Recognition of a DUF1820 family protein by a nanobody

The site on this DUF1820 family protein from Marinicella posed a problem of mixed chemistry. Leucine and isoleucine side chains on its strands and loops lay among lysines and beside a polar helical segment. A binder had to cover the hydrocarbon without leaving nearby charges and backbone groups unpartnered. All structures and binding effects described here were computational estimates, and none was tested by experiment.

The target sequence was: MKTKSLYRINYITNADVYELYAQSVSSQDMLGFITLSDLLFEVNTQVVIDPVEERLKTEFEGVKTLHIPLHNVLKIEEVEQKQSCKIKALKAHNNITTLSPQPGTKP

The starting nanobody was: QVQLQESGGGLVQAGGSLRLSCAASGNPFGLLLMGWYRQAPGKEREFVAAILWNGRTFYADSVKGRFTISRDNAKNTVYLQMNSLKPEDTAVYYCASIVDDYWGQGTQVTVSS

Folding the sequences together gives this model.
Amino acid sequence: MKTKSLYRINYITNADVYELYAQSVSSQDMLGFITLSDLLFEVNTQVVIDPVEERLKTEFEGVKTLHIPLHNVLKIEEVEQKQSCKIKALKAHNNITTLSPQPGTKP
Amino acid sequence: QVQLQESGGGLVQAGGSLRLSCAASGNPFGLLLMGWYRQAPGKEREFVAAILWNGRTFYADSVKGRFTISRDNAKNTVYLQMNSLKPEDTAVYYCASIVDDYWGQGTQVTVSS
């Protein structure tokens, strides 16, 4: 029996891109939606608290299942390890360097 | 990996038009949410426009009604049609794959008064 699956989901809402982690993803619960269950947030296992993860934990406090319209879904990945959840506001997405000598290559 | 190359920049008089192109190579599925950002000298990079894989678009208020973002998924290319250009639009324009954080090298747009 496999260990429990872990999914990374990217979706857009109100011009913000959310990256969340869940242990269950289903398309069978509500037509035109995906459903996330068992959302994962780190409480504080590091010296520095991640304020985005704390904001997201507060935002989704008490949410047992999250239903996301399929047309807002960007990417669903099955992953081996959780990373920090993210919010990327389109208007604030300006922190990428172009240090690579090749166009479009991420350093 | 995705590589992005902008083109179509140049010098144009105020009130004129330019069309920028962003050609992608590498993983075509890295193009799910594509955008244009710009940076004028001494300023932070700012959002201009974005387009989702399904054609839904987003614009900064300062360009709404003047700029149009579009995409040709068969060519893996994103376009920015810039009309009614103002000197304030002068900047280096960068194409971005927003979810995957890939950026092009930029193309200079200069609008003379």
């Amino acid at each position: 029996m496999k260990t429990k699956s872990l999914y990374r989901i990217n979706y857009i809402t109100n011009a913000d891109v959310y990256e969340l982690y869940a242990q269950s993803v289903s398309s069978q619960d509500m037509l035109g939606f995906i459903t996330l269950s068992d959302l994962l947030f780190e409480v504080n296992t590091q010296v520095v608290i991640d304020p985005v993860e704390e904001r997201l934990k507060t935002e989704f406090e008490g949410v047992k299942t999250l239903h996301i319209p399929l047309h807002n879904v960007l990417k669903i990945e099955e992953v081996e390890q959780k990373q920090s959840c993210k919010i990327k506001a389109l208007k604030a997405h300006n922190n990428i360097t172009t240090l690579s000598p090749q166009p479009g290559t991420k350093p | 990996q995705v590589q992005l190359q902008e083109s179509g920049g140049g010098l144009v008089q105020a009130g004129g038009s330019l069309r920028l192109s962003c050609a992608a190579s590498g993983n075509p599925f890295g193009l799910l949410l594509m955008g244009w950002y710009r940076q004028a000298p001494g300023k932070e990079r700012e959002f201009v426009a974005a387009i989702l894989w399904n054609g839904r678009t987003f614009y900064a208020d300062s360009v709404k009604g003047r700029f149009t973002i579009s995409r040709d998924n068969a060519k893996n290319t994103v376009y920015l049609q810039m009309n009614s250009l103002k000197p304030e639009d002068t900047a280096v324009y960068y194409c971005a794959s927003i979810v995957d954080d890939y950026w092009g090298q930029g193309t200079q747009v200069t609008v003379s008064s």

Numbering runs sequentially along each chain, without an antibody scheme. In the starting model, the binder's L32, L33, L52 and V99 gathered around the target's L74, while its F47, F58 and I98 covered the target's L90. Each candidate carried substitutions in the binder and was compared with the reference, the best design up to that point.

The first candidate, F58→N + I98→T, was predicted to bind more weakly than the reference. F58 in CDR2 had covered the target's I12, A15 and L90, and I98 in CDR3 had also touched L90. No reliable pose emerged, but smaller, polar side chains plausibly made a poor cover for this hydrophobic patch.

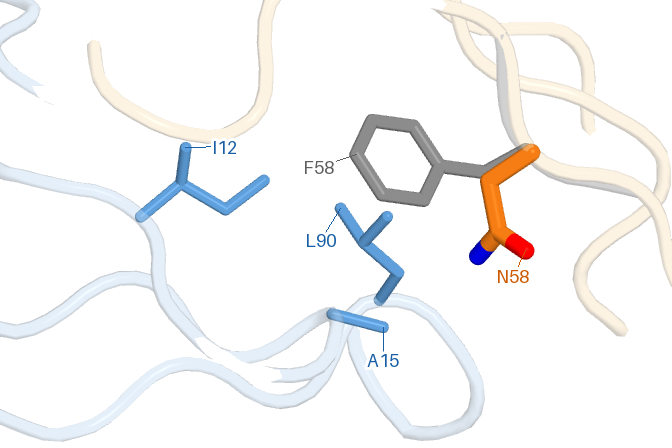
F58→N, overlaid on the earlier pose, by the target's I12, A15 and L90, with the old side chain gray, the new one orange and target residues blue. Dashes in these pictures mark polar contacts in a single prediction; only those that persist from model to model count as bonds in the text.

V99→G + D101→G was likely to be detrimental to binding. In CDR3, V99 had packed against the target's N10 and L74 and made a backbone hydrogen bond to K88, while D101 hydrogen-bonded to the target's H93. The complex could not be modelled with confidence. Glycines remove side chains and loosen a loop, and either effect could have mattered.

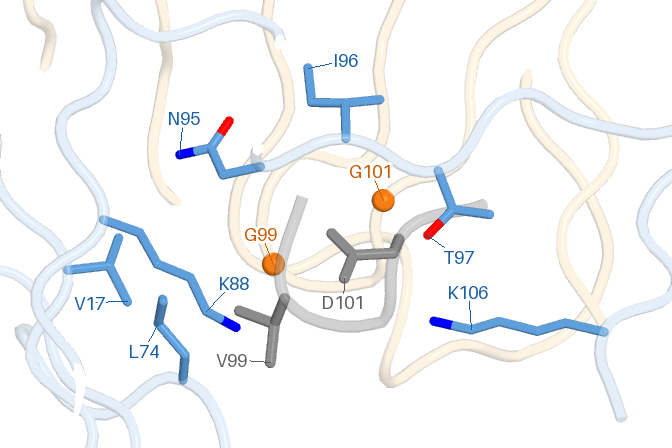
V99→G + D101→G with the target's V17, L74 and K88.

The F58→W + V99→Y variant was expected to bind less avidly than the reference. Both substitutions enlarged side chains already resting on the target, F58 by I12 and L90, and V99 by N10 and L74. Crowding was a reasonable inference, although no dependable pose was available to show it.

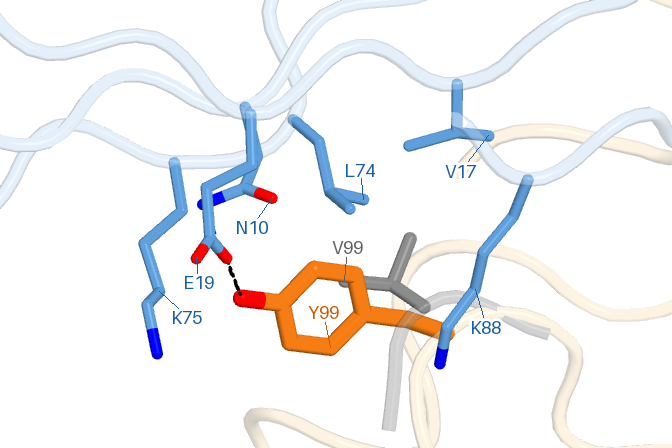
V99→Y with the target's N10, V17, L74 and K75.

D101→Y + Y102→Q was computed to be harmful to binding. It replaced the carboxylate that had bonded to the target's H93 and the CDR3 ring that had lain against the target's K106. The binding mode became uncertain, and the two effects could not be separated.

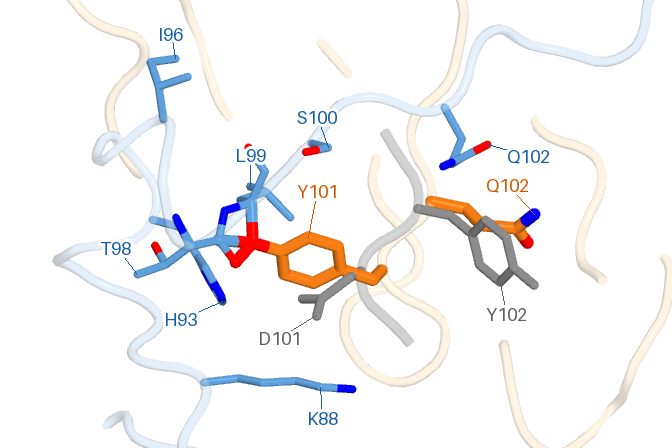
D101→Y + Y102→Q with the target's K88, H93 and I96.

Modelling L52→F + R56→Y suggested poorer binding. In CDR2, L52 had touched the target's L74, and R56 had hydrogen-bonded to its helical N72. Two rigid rings may have fitted badly where leucine and a flexible arginine had served, but the model gave no trustworthy placement.

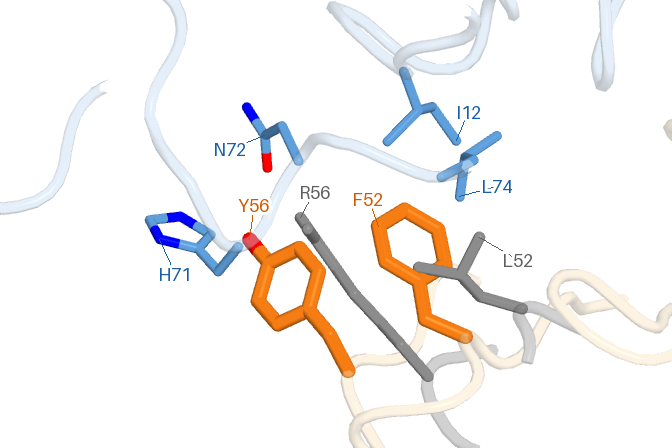
L52→F + R56→Y with the target's I12, H71, N72 and L74.

Incorporating I98→E + V99→M was predicted to reduce affinity. The original branched side chains had rested on the target's L90 and L74, respectively. The new contacts were unresolved, though a carboxylate beside L90 would be expected to shed water at a cost, with little gained in return.

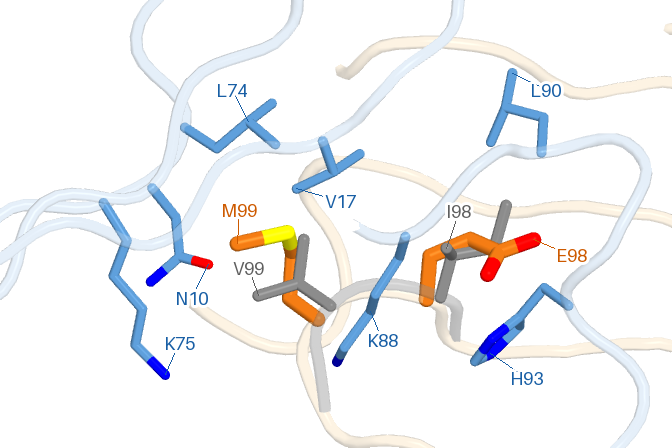
I98→E + V99→M, overlaid on the earlier pose, with the target's N10, L74, K88 and L90.

The candidate L32→F + Y102→Q was predicted to bind about as strongly as the reference, which was retained. F32 in CDR1 packed against the target's L74 as leucine had, whereas Q102 made no lasting contact. The binder's F29 also reached the target's K75, and its L52 reached I12. The Y102 contact thus seemed dispensable, which cast suspicion on D101→Y in the earlier pairing.

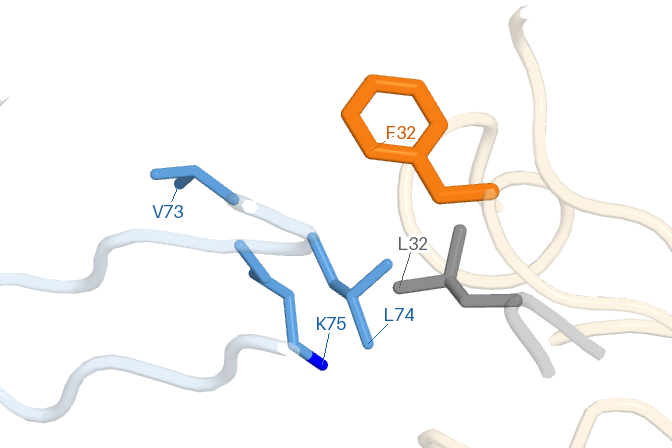
L32→F with the target's V73, L74 and K75.

L32→I + L33→F was likely to impair binding. Both CDR1 leucines had touched the target's L74, and L33 had also reached I12. The replacements were still hydrophobic, yet no convincing pose was found, suggesting that shape mattered as well as nonpolar character.

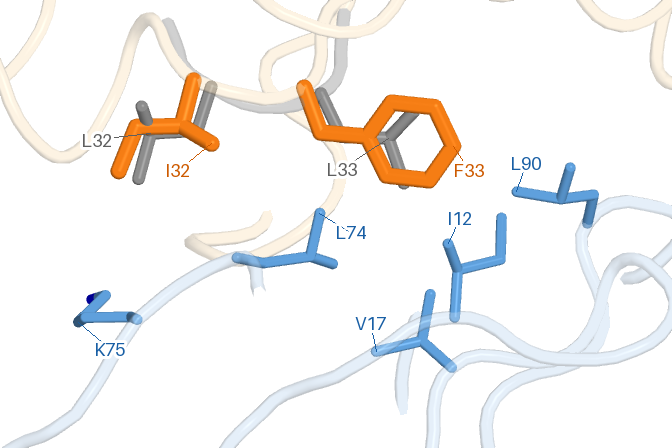
L32→I + L33→F with the target's I12, V17 and L74.

The L33→M + D100→E variant was expected to bind less avidly. L33 had spanned the target's I12 and L74, and D100 in CDR3 had formed a salt bridge with its K75. Both substitutions were chemically conservative, and without a settled pose the contacts did not explain the loss.

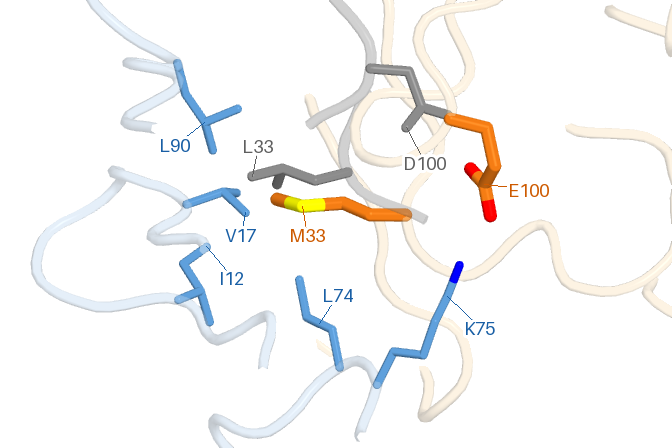
L33→M + D100→E with the target's I12, L74 and K75.

For binding, I98→N + D100→Q was computed to be unfavorable. Neutral amides replaced both the hydrocarbon against the target's L90 and the charge paired with its K75. The pose was again uncertain, but neither amide could be expected to reproduce the interaction it displaced.

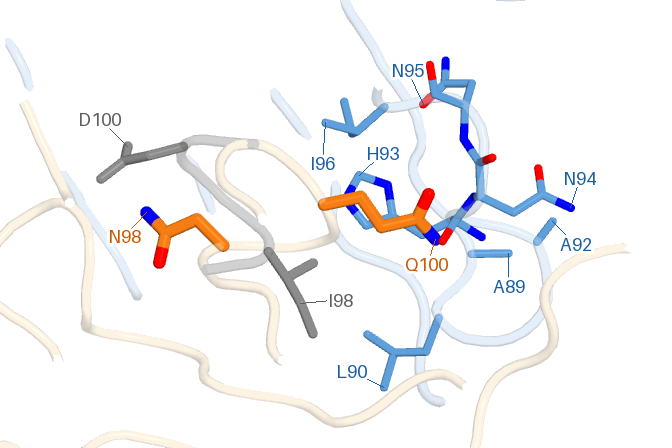
I98→N + D100→Q, overlaid on the earlier pose, with the target's A89, L90 and H93.

Modelling F58→Y + D100→E suggested better binding, and this candidate became the reference. Y58 preserved the ring's contacts with the target's I12, A15 and L90. E100 kept the salt bridge to K75 and also packed against that lysine, plausibly through its extra methylene. The binder's L52 loosened from L74, and Y102 left the target's K106. Neither substitution could be credited alone, but the acceptance of glutamate here pointed to L33→M as the likelier liability in its earlier pairing.

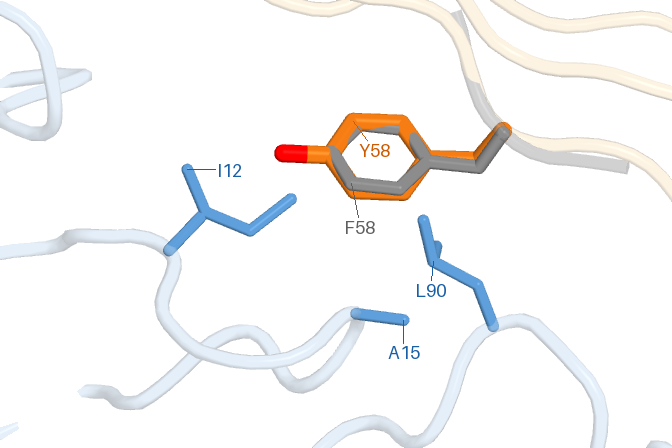
F58→Y with the target's I12, A15 and L90.

Incorporating L32→N + L52→I was predicted to raise affinity greatly, and both were carried forward. N32 still packed against the target's L74 and added a hydrogen bond to its backbone, which a leucine side chain cannot make. I52 settled on L74, which L52 had only grazed. The binder's W53 and N54 regained hydrogen bonds to the target backbone at V73 and H71, while L33 lost touch with I12. Closer packing and a satisfied backbone group probably outweighed that loss.

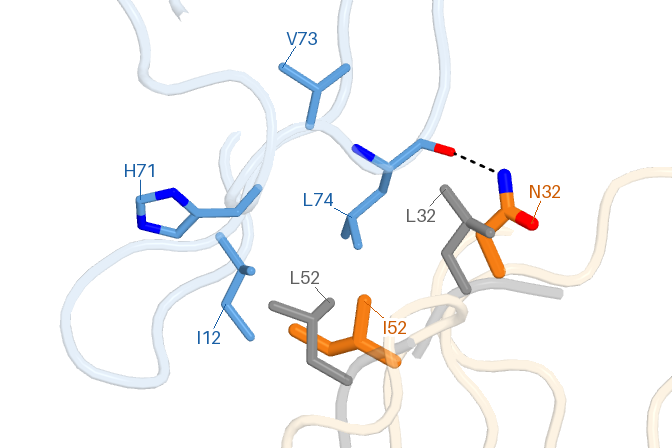
L32→N + L52→I with the target's I12, H71, V73 and L74.

The candidate N32→Y + L33→G was predicted to bind far more weakly than the new reference. Y32 lay against the target's K75, abandoning the hydrogen bond and packing at L74, and G33 made no stable contact. The binder shifted and brought W53 and I98 onto L74, apparently a poor replacement for the CDR1 grip.

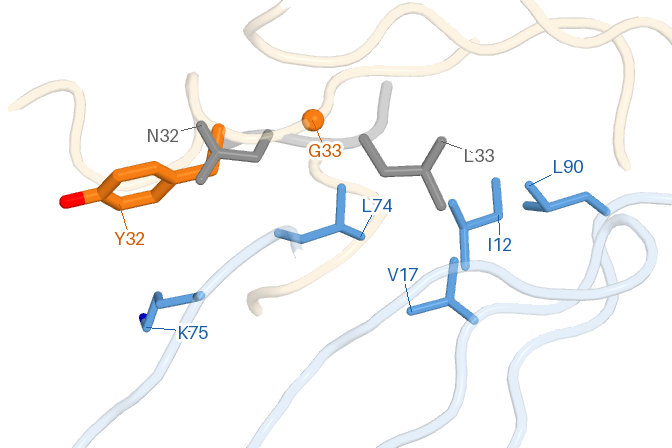
N32→Y + L33→G with the target's I12, L74 and K75.

W53→I + N54→D was likely to be beneficial for binding and gave the next reference. Both CDR2 hydrogen bonds to the target backbone disappeared, with I53 making no persistent contact and D54 only brushing H71. The pose shifted, and the binder's R56 now packed against H71. The local contacts did not explain the gain, which may have come from the repositioning.

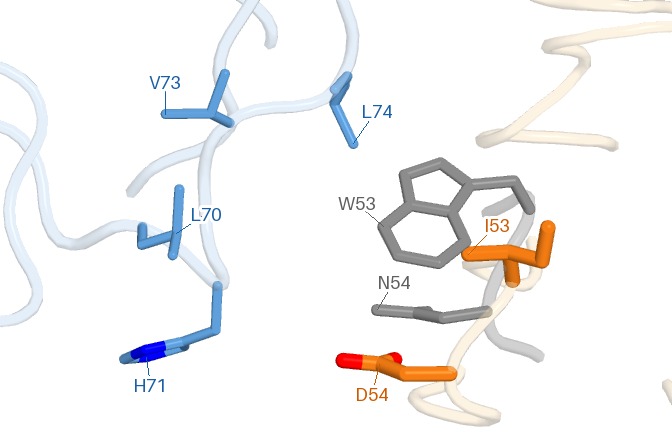
W53→I + N54→D with the target's H71, V73 and L74.

The I52→S + D101→S variant was expected to bind much less avidly. In the current reference, I52 rested on the target's I12, and D101 formed a salt bridge with its K88. S52 lost contact and S101 scarcely reached K88. The binder moved, bringing F29 to the target's K75 and W103 to the target's Q102, but these contacts seemingly could not replace the lost packing and charge pair.

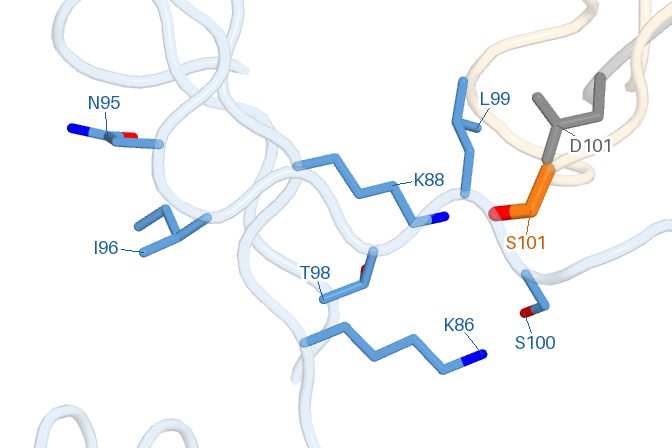
D101→S with the target's K86 and K88.

G30→Q + R56→S was computed to be very harmful to binding. Position 30 in CDR1 held no lasting contact before or after. R56 had packed against the target's H71 and hydrogen-bonded to its backbone and to N72, whereas the short serine engaged neither residue, and the pose changed. Losing arginine was the evident explanation, though replacing glycine might also have strained CDR1.

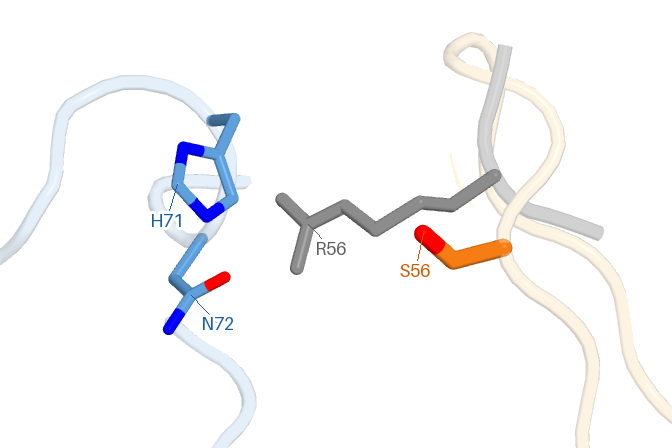
R56→S with the target's H71 and N72.

Modelling G30→Q + Y58→A suggested far poorer binding. Q30 again found no partner, and A58 only skimmed the target's L90, where tyrosine had covered I12, A15 and L90. As the binder shifted, N32 and V99 lost their packing against the target's L74. The ring probably helped seat the wider interface, although G30→Q, shared with the previous candidate, could have contributed to both losses.

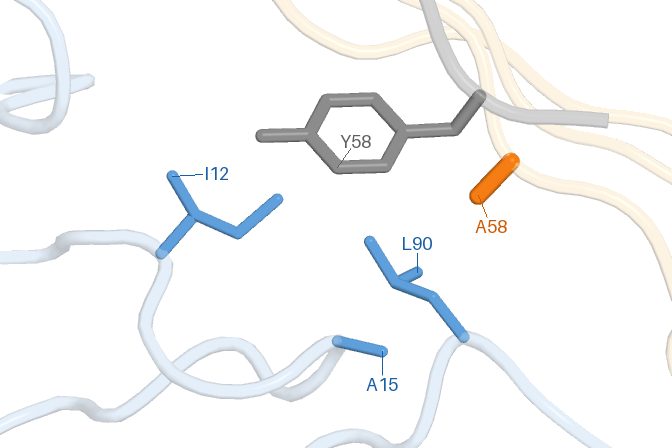
Y58→A with the target's I12, A15 and L90.

The best design overall carried L32→N + L52→I + W53→I + N54→D + F58→Y + D100→E. It was predicted to bind far better than the starting nanobody, and its interface was modelled with confidence.

Its sequence was: QVQLQESGGGLVQAGGSLRLSCAASGNPFGLNLMGWYRQAPGKEREFVAAIIIDGRTYYADSVKGRFTISRDNAKNTVYLQMNSLKPEDTAVYYCASIVEDYWGQGTQVTVSS

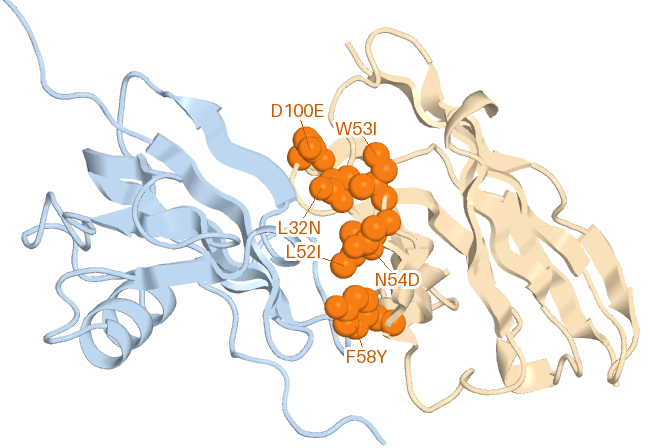
The whole final complex, with the target pale blue, the binder pale orange and side chains that differ from the start as orange spheres.

The predictions favored a closely fitted hydrophobic center. The binder's L33 and V99 lay against the target's L74, I52 against I12, and F47 and I98 against L90, while a tyrosine-sized ring at position 58 spanned I12, A15 and L90. Around this center they favored polar side chains with specific partners on the target: asparagine at 32 for the L74 backbone, arginine at 56 for H71 and N72, glutamate at 100 for K75, and aspartate at 101 for K88. The starting contacts of binder positions 53, 54 and 102 appeared expendable.

Because substitutions were always paired, the preferences at individual positions remained inferences. On that footing, the predictions argued against polar residues at 98, removal of either acidic charge, truncation at 33, 52, 56, 58 or 99, and bulkier rings at 33, 52, 58 or 99.